The target is a GIY-YIG domain-containing protein from Pseudomonadota.

Target sequence: MSFFQHVVYKITFPNGKIYVGMDIGNPGHSIRYFGSWDRDLVSRDFTREQLADFTLRKQILFESNDKAEIARMESHFIRELRSNEPAIGYNQTHRGQPIPEPKDQ

Starting nanobody (VHH), numbered sequentially along the chain: QVQLQESGGGLVQAGSSLRLACAATGSTSSINIMGWYRQAPGKQRGMVAIISRRGNIDYADSVKGRFTISRDNAKNTVYLQMNSLKPEDTATYYCHALSIDLNAPTSPSRHYWGQGTQVTVSS

Folding the sequences together gives this model.
């Protein structure tokens, strides 16, 4: 069984909000990578007790070995899932030009 | 469970057209994305075209301007119109559906695949 290549993924938080991200790491990187969502934005929605028992679900939405395709599909899923709307998710409001995450290096 | 059935493949000469169809049956209400992927021998399966429930479309660069994806929501069927076919389009074409329930975001997303239909383009 081969590892995943580059992926677009969705994180679901315990309050039901989501985050859509991309992982362009080497094959298999996505097994342990749970995204670069804004820590301060997310933690404001939870109590200390909830953070002490913090379950995230990561789901792979799309896989490709083409980084440009991954970037387009990340934007596609942000729009489709509306994860840039604060009531639904934690992505930036206008993801057409997202701030680069360190993992993109 | 979702079942996908492809049809419309075949052997054609370069420059010809084919139209693929993929009908979805079963628990189709949470299908968010449908589309087509293709795989040539020895290669990984790659995206060709996708269409979302909201009507958003994306194409692989290699097929833009030649292929058109469309969707009949009443029949839960997607079509791929393939014009100006080239030998490099030769592959097994797989229908794909991604089930995401926006009303229950903690439920599992599911990937469904058809059995594939062969498209062979001779020069």
């Amino acid at each position: 069984m081969s590892f995943f290549q580059h992926v677009v993924y969705k994180i679901t938080f315990p309050n039901g909000k989501i985050y859509v991200g991309m992982d362009i790491g080497n094959p298999g990187h996505s097994i342990r990578y749970f995204g670069s969502w804004d820590r301060d934005l997310v933690s404001r929605d939870f109590t200390r007790e909830q953070l002490a028992d913090f379950t995230l679900r990561k789901q792979i939405l799309f896989e490709s070995n083409d980084k440009a395709e991954i970037a387009r599909m990340e934007s596609h899923f942000i729009r489709e899932l509306r994860s840039n709307e604060p009531a639904i998710g934690y992505n930036q409001t206008h993801r057409g030009q997202p701030i680069p995450e360190p993992k993109d290096q | 469970q979702v079942q996908l059935q492809e049809s419309g493949g075949g052997l054609v000469q370069a420059g010809s057209s084919l139209r693929l169809a993929c009908a979805a049956t079963g628990s189709t209400s949470s299908i968010n994305i449908m589309g087509w992927y293709r795989q040539a021998p020895g290669k990984q399966r790659g995206m060709v075209a996708i269409i979302s429930r909201r009507g958003n479309i994306d194409y692989a660069d290699s097929v833009k301007g030649r292929f058109t994806i469309s969707r009949d929501n009443a029949k839960n069927t997607v079509y791929l119109q393939m014009n100006s076919l080239k030998p490099e389009d030769t592959a097994t074409y797989y229908c794909h559906a991604l089930s995401i329930d926006l009303n229950a975001p903690t439920s599992p997303s599911r990937h469904y695949w058809g059995q594939g239909t062969q498209v062979t383009v001779s020069s």

All structures and binding changes here are computed predictions for each variant, not measurements.

The first variant puts P105L into CDR3 of the starting nanobody, which serves as the template. Of the two, the better predicted binder is the template. Binder P105 rests against target G16, whereas the leucine variant has no reliable placement on the target. Proline restricts its own backbone, so its ring may help hold this loop in shape.

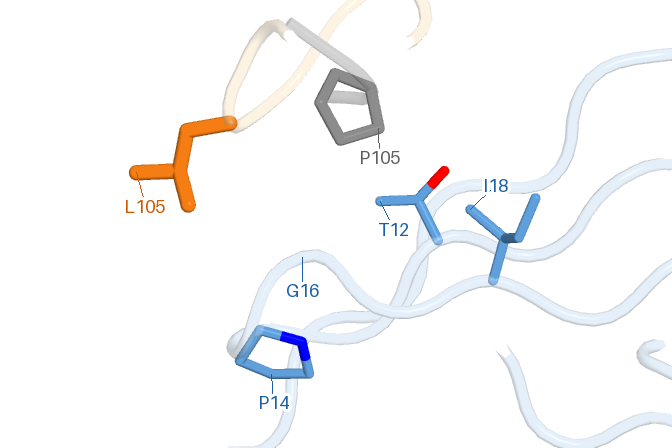
P105L is overlaid on the template's pose, with the old side chain gray, the new one orange, and target T12, P14, G16 and I18 blue. In every panel, a dashed line is a polar contact in that particular model; the text goes by what most predictions agree on, which may be fewer bonds.

What R54P, in CDR2, does to predicted binding is reduce it. Binder R54 lies against target E80 and forms a salt bridge with it, although it also sits near the like charge of target R82. The variant's binding geometry is uncertain, but proline cannot supply the salt bridge and may distort the loop. R54 stays.

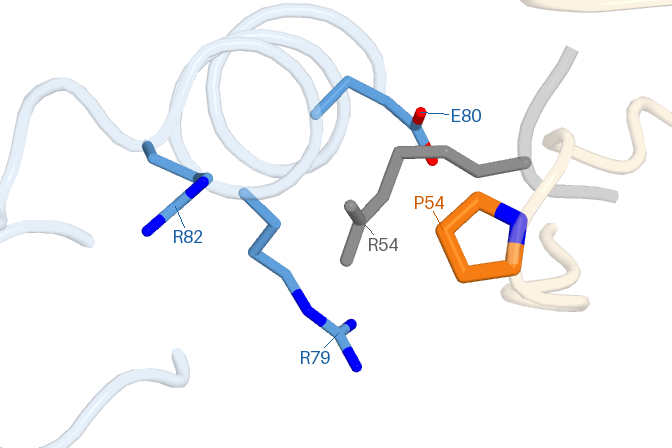
R54P is shown with target R79, E80 and R82.

Next is S109N, in CDR3. Predicted verdict: neutral. Serine hydrogen-bonds to target Q59, while asparagine simply leans on it, and a hydrogen bond appears elsewhere between binder N56 and target E80. These changes may offset one another, and the template keeps its serine.

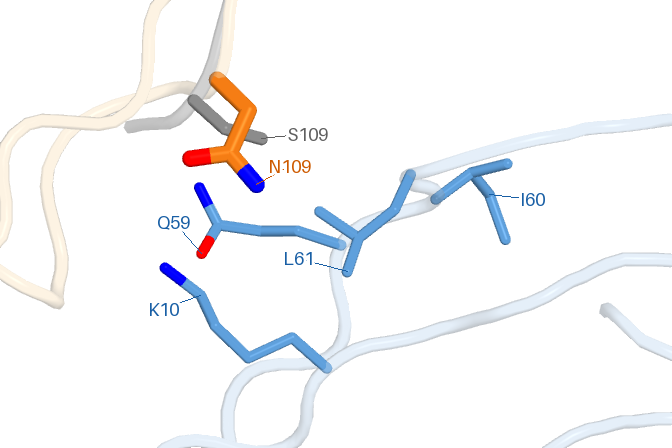
S109N is shown with target K10, Q59, I60 and L61.

Between the template and the CDR3 variant H111Y, the better predicted binder is the template. Binder H111 hydrogen-bonds to the backbone of target I60 and lies against L61, both on a strand. No dependable complex emerges with tyrosine, whose longer reach may put its polar group beyond that backbone partner.

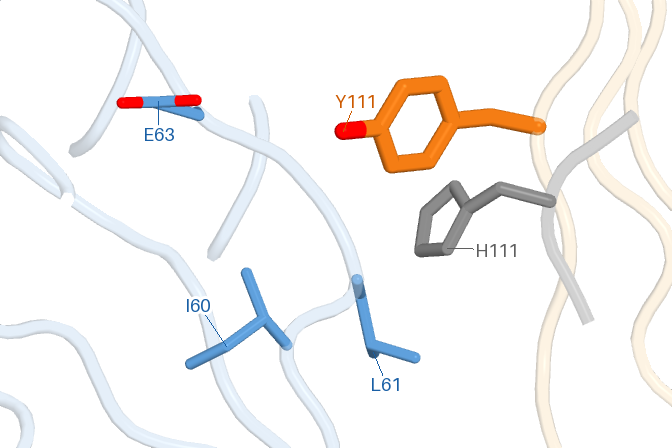
H111Y is shown with target I60, L61 and E63.

The expected effect of P105D, in CDR3, is to weaken binding. Aspartate brings a charge where proline meets target G16, and the variant cannot be placed with confidence. Since a hydrophobic and an acidic replacement both lose ground, the likelier common cause is removal of the proline ring. P105 is retained.

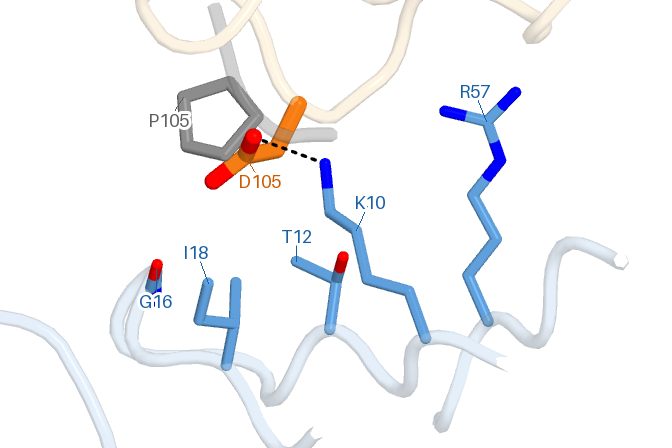
P105D is shown with target K10, T12, G16, I18 and R57.

Next is N56Y, in CDR2. Predicted verdict: a large gain. Asparagine only grazes target H76 and E80. Tyrosine packs against target H76, R79 and P102 and hydrogen-bonds to the backbone of target P100. Its broad ring probably covers helix surface that the short amide leaves exposed. This variant becomes the template.

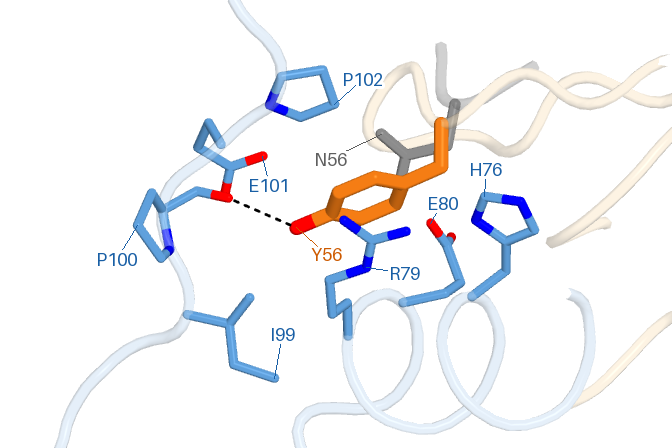
N56Y is shown with target H76, R79, E80, P100 and P102.

Of the new template and the CDR2 variant I50H+I57V, the better predicted binder is the template, by far. Binder I50 sits against target M73, while I57 only brushes target H76. The variant has no trustworthy pose. A polar histidine may suit the methionine poorly, but its effect cannot be separated from the shortening at position 57.

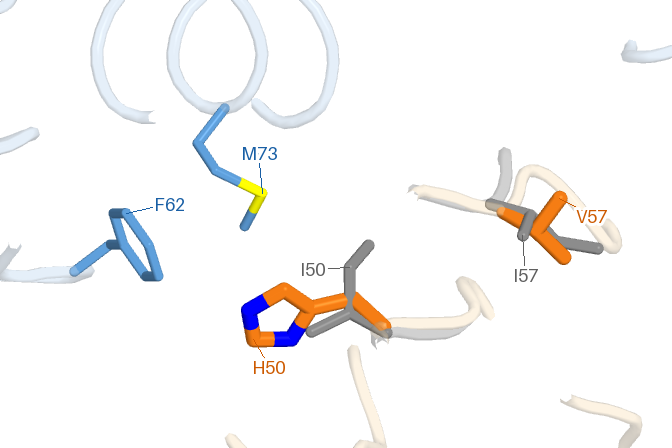
I50H+I57V is overlaid on the template's pose beside target F62 and M73.

What N32Y+T106N does to predicted binding is improve it. In CDR1, N32 scarcely reaches target E80 and L81, whereas Y32 packs against target H76 and E80 and hydrogen-bonds to both. In CDR3, T106 uses its backbone to hydrogen-bond to target R57, while N106 instead rests on target G16 and bonds to its backbone.

Other contacts shift too. Binder R54 gains a salt bridge to target E80 and is no longer close to R82, and binder Y56 and I100 pick up target M73 and F77, respectively. Binder L102 loses target L81, and P105 loses target G16. Fuller coverage of the helix is a plausible benefit, though neither replacement can take sole credit. Both enter the template.

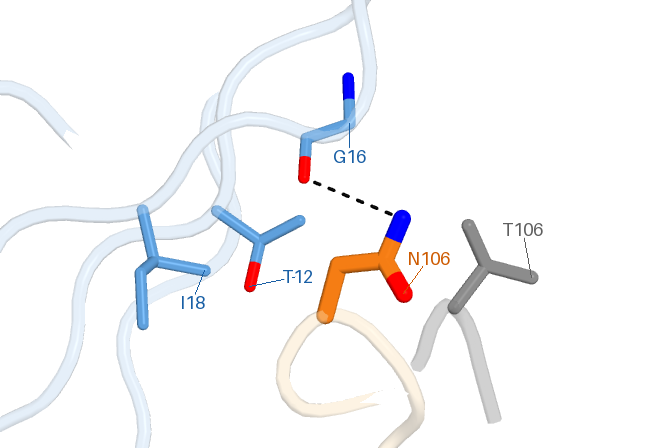
T106N is shown near target T12, G16 and I18, with the previous binder overlaid on the new pose.

Next is I100L+S109K, both in CDR3. Predicted verdict: a large loss. Binder I100 contacts the hydrophobic target pair F77 and L81. S109 hydrogen-bonds to target K10 and, through its backbone, to Q59. The variant's placement is unresolved: lysine might be repelled by K10, or leucine's different branching might spoil the fit. Neither is kept.

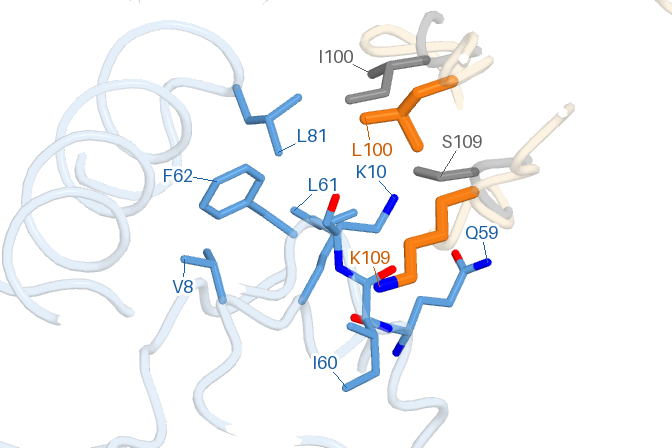
I100L+S109K is overlaid on the template's pose near target K10, Q59, L61 and L81.

Between the template and R54N+P108L, the template is expected to bind much better. Binder R54 in CDR2 pairs with target E80, and P108 in CDR3 lies against target R57. With no reliable complex for the variant, its contacts are unknown. Loss of the positive charge would fit the R54P result too, but freeing the CDR3 backbone from a proline could also be responsible.

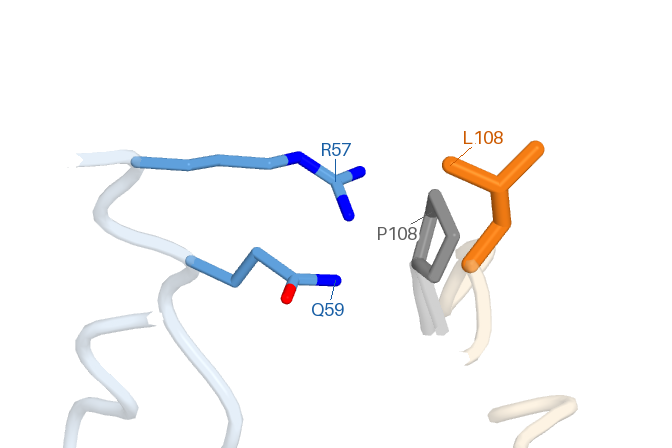
P108L is shown with target R57 and Q59.

What I50Y+D58T, in CDR2, does to modelled binding is reduce it sharply. Position 50 switches from target M73 to F62. Position 58 gives up its salt bridge with target R72 for packing and a hydrogen bond with E69, and binder Y37 gains a hydrogen bond to the backbone of target E63. The new contacts apparently do not repay the loss of the hydrophobic fit and charge pair on the helix. The template stands.

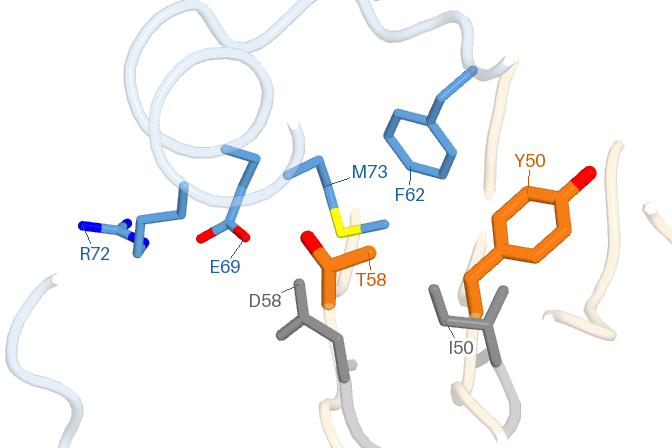
I50Y+D58T is shown with target F62, E69, R72 and M73.

Next is N106Q, in CDR3. Predicted verdict: neutral. The longer amide still touches target G16 but drops the hydrogen bond to its backbone, while binder P105 gains contact with target I18. That bond therefore seems dispensable, or at least replaceable by packing. The template keeps N106.

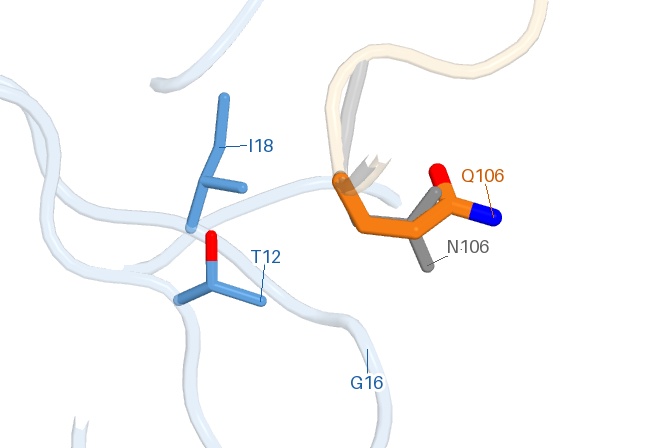
N106Q is shown with target T12, G16 and I18.

Of the template and the CDR3 variant L98I+N106G, the far better predicted binder is the template. Binder L98 lies against target F77, and N106 against target G16. The variant yields no convincing pose. Isoleucine branches closer to the backbone and may fit F77 poorly, while glycine removes a side chain and may loosen the loop. Either could explain the loss.

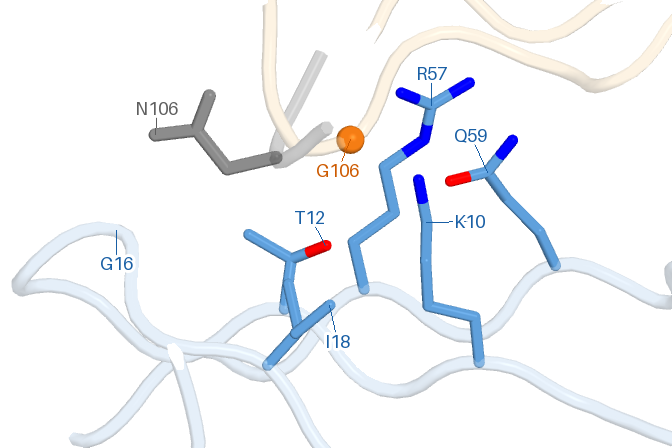
N106G is shown with target K10, T12, G16, I18, R57 and Q59.

The expected effect of I100M+L102I, in CDR3, is to strengthen binding. M100 covers target F77 and L81 as isoleucine does, and position 102 remains at the fringe of target E80 and L81. Binder P105 gains contact with target I88, while S109 loses its hydrogen bond to target K10. These contacts do not clearly explain the gain, although flexible methionine may settle better onto the hydrophobic patch. Both replacements join the template.

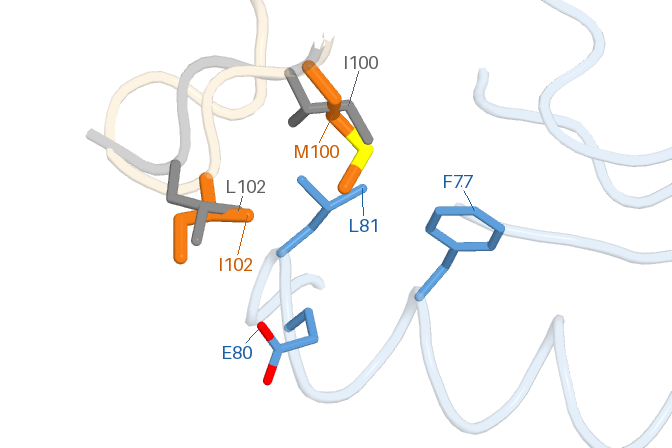
I100M+L102I is shown with target F77, E80 and L81.

Next is Y32Q, in CDR1. Predicted verdict: a loss. Tyrosine hydrogen-bonds to target H76 and E80 and packs against E80, which glutamine hardly reaches. This single replacement shows that Y32 matters in the template, probably because its rigid ring supplies surface and positions the hydroxyl. Y32 stays.

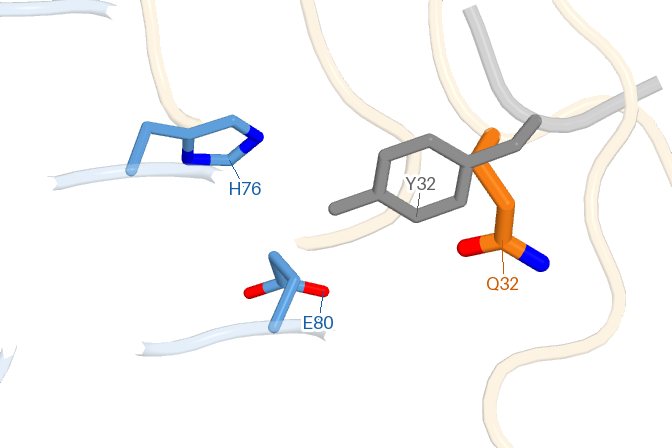
Y32Q is shown with target H76 and E80.

Between the template and the CDR2 variant R53K+D58E, neither is the clearly better predicted binder. Position 53 makes no lasting target contact as arginine or lysine. E58 preserves the salt bridge to target R72 and adds packing against it, suggesting that charge matters more here than length. The template is unchanged.

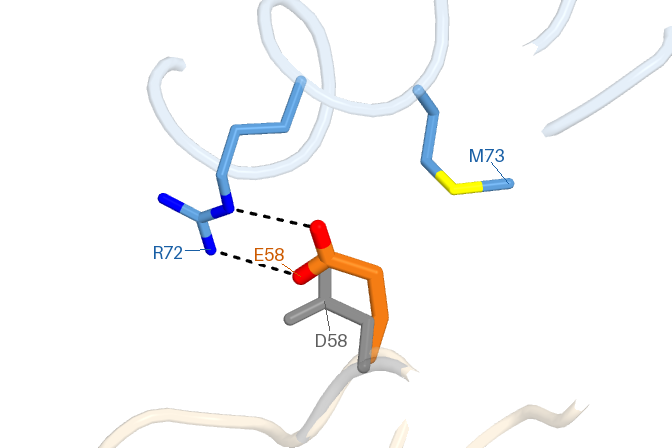
D58E is shown with target R72 and M73.

The best design overall carries N32Y+N56Y+I100M+L102I+T106N. It is predicted to bind far better than the starting nanobody, with moderate confidence in the modelled interface.

Final sequence: QVQLQESGGGLVQAGSSLRLACAATGSTSSIYIMGWYRQAPGKQRGMVAIISRRGYIDYADSVKGRFTISRDNAKNTVYLQMNSLKPEDTATYYCHALSMDINAPNSPSRHYWGQGTQVTVSS

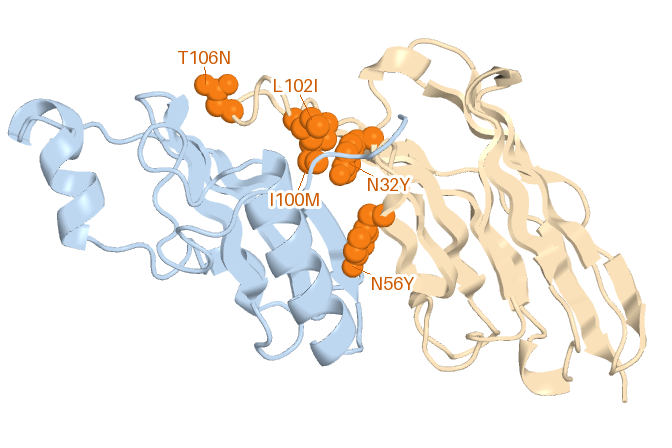
The final complex shows the target in pale blue and the binder in pale orange, with side chains that differ from the start as orange spheres.

The predictions favor a binder that covers the target's helical face from R72 to L81. Tyrosines at binder positions 32 and 56 suit it, with Y32 hydrogen-bonding to target H76 and E80 and Y56 lying on target M73 and H76. Nonpolar side chains complete the cover: binder I50 on target M73, I33 and L98 on target F77, and M100, favored together with I102, on target F77 and L81. Complementary charges flank this patch, with binder R54 facing target E80 and either acid at position 58 facing target R72.

Along the target's strands, the predictions favor keeping binder P105, an amide at position 106 against target G16, and H111 bonded to the backbone of target I60. The single replacements to avoid are leucine or aspartate at 105, proline at 54, tyrosine at 111 and glutamine at 32. Polar aromatic rings at 50, loss of the acid at 58, glycine at 106, leucine at 108 and lysine at 109 are also suspect, though each is seen only alongside a second replacement.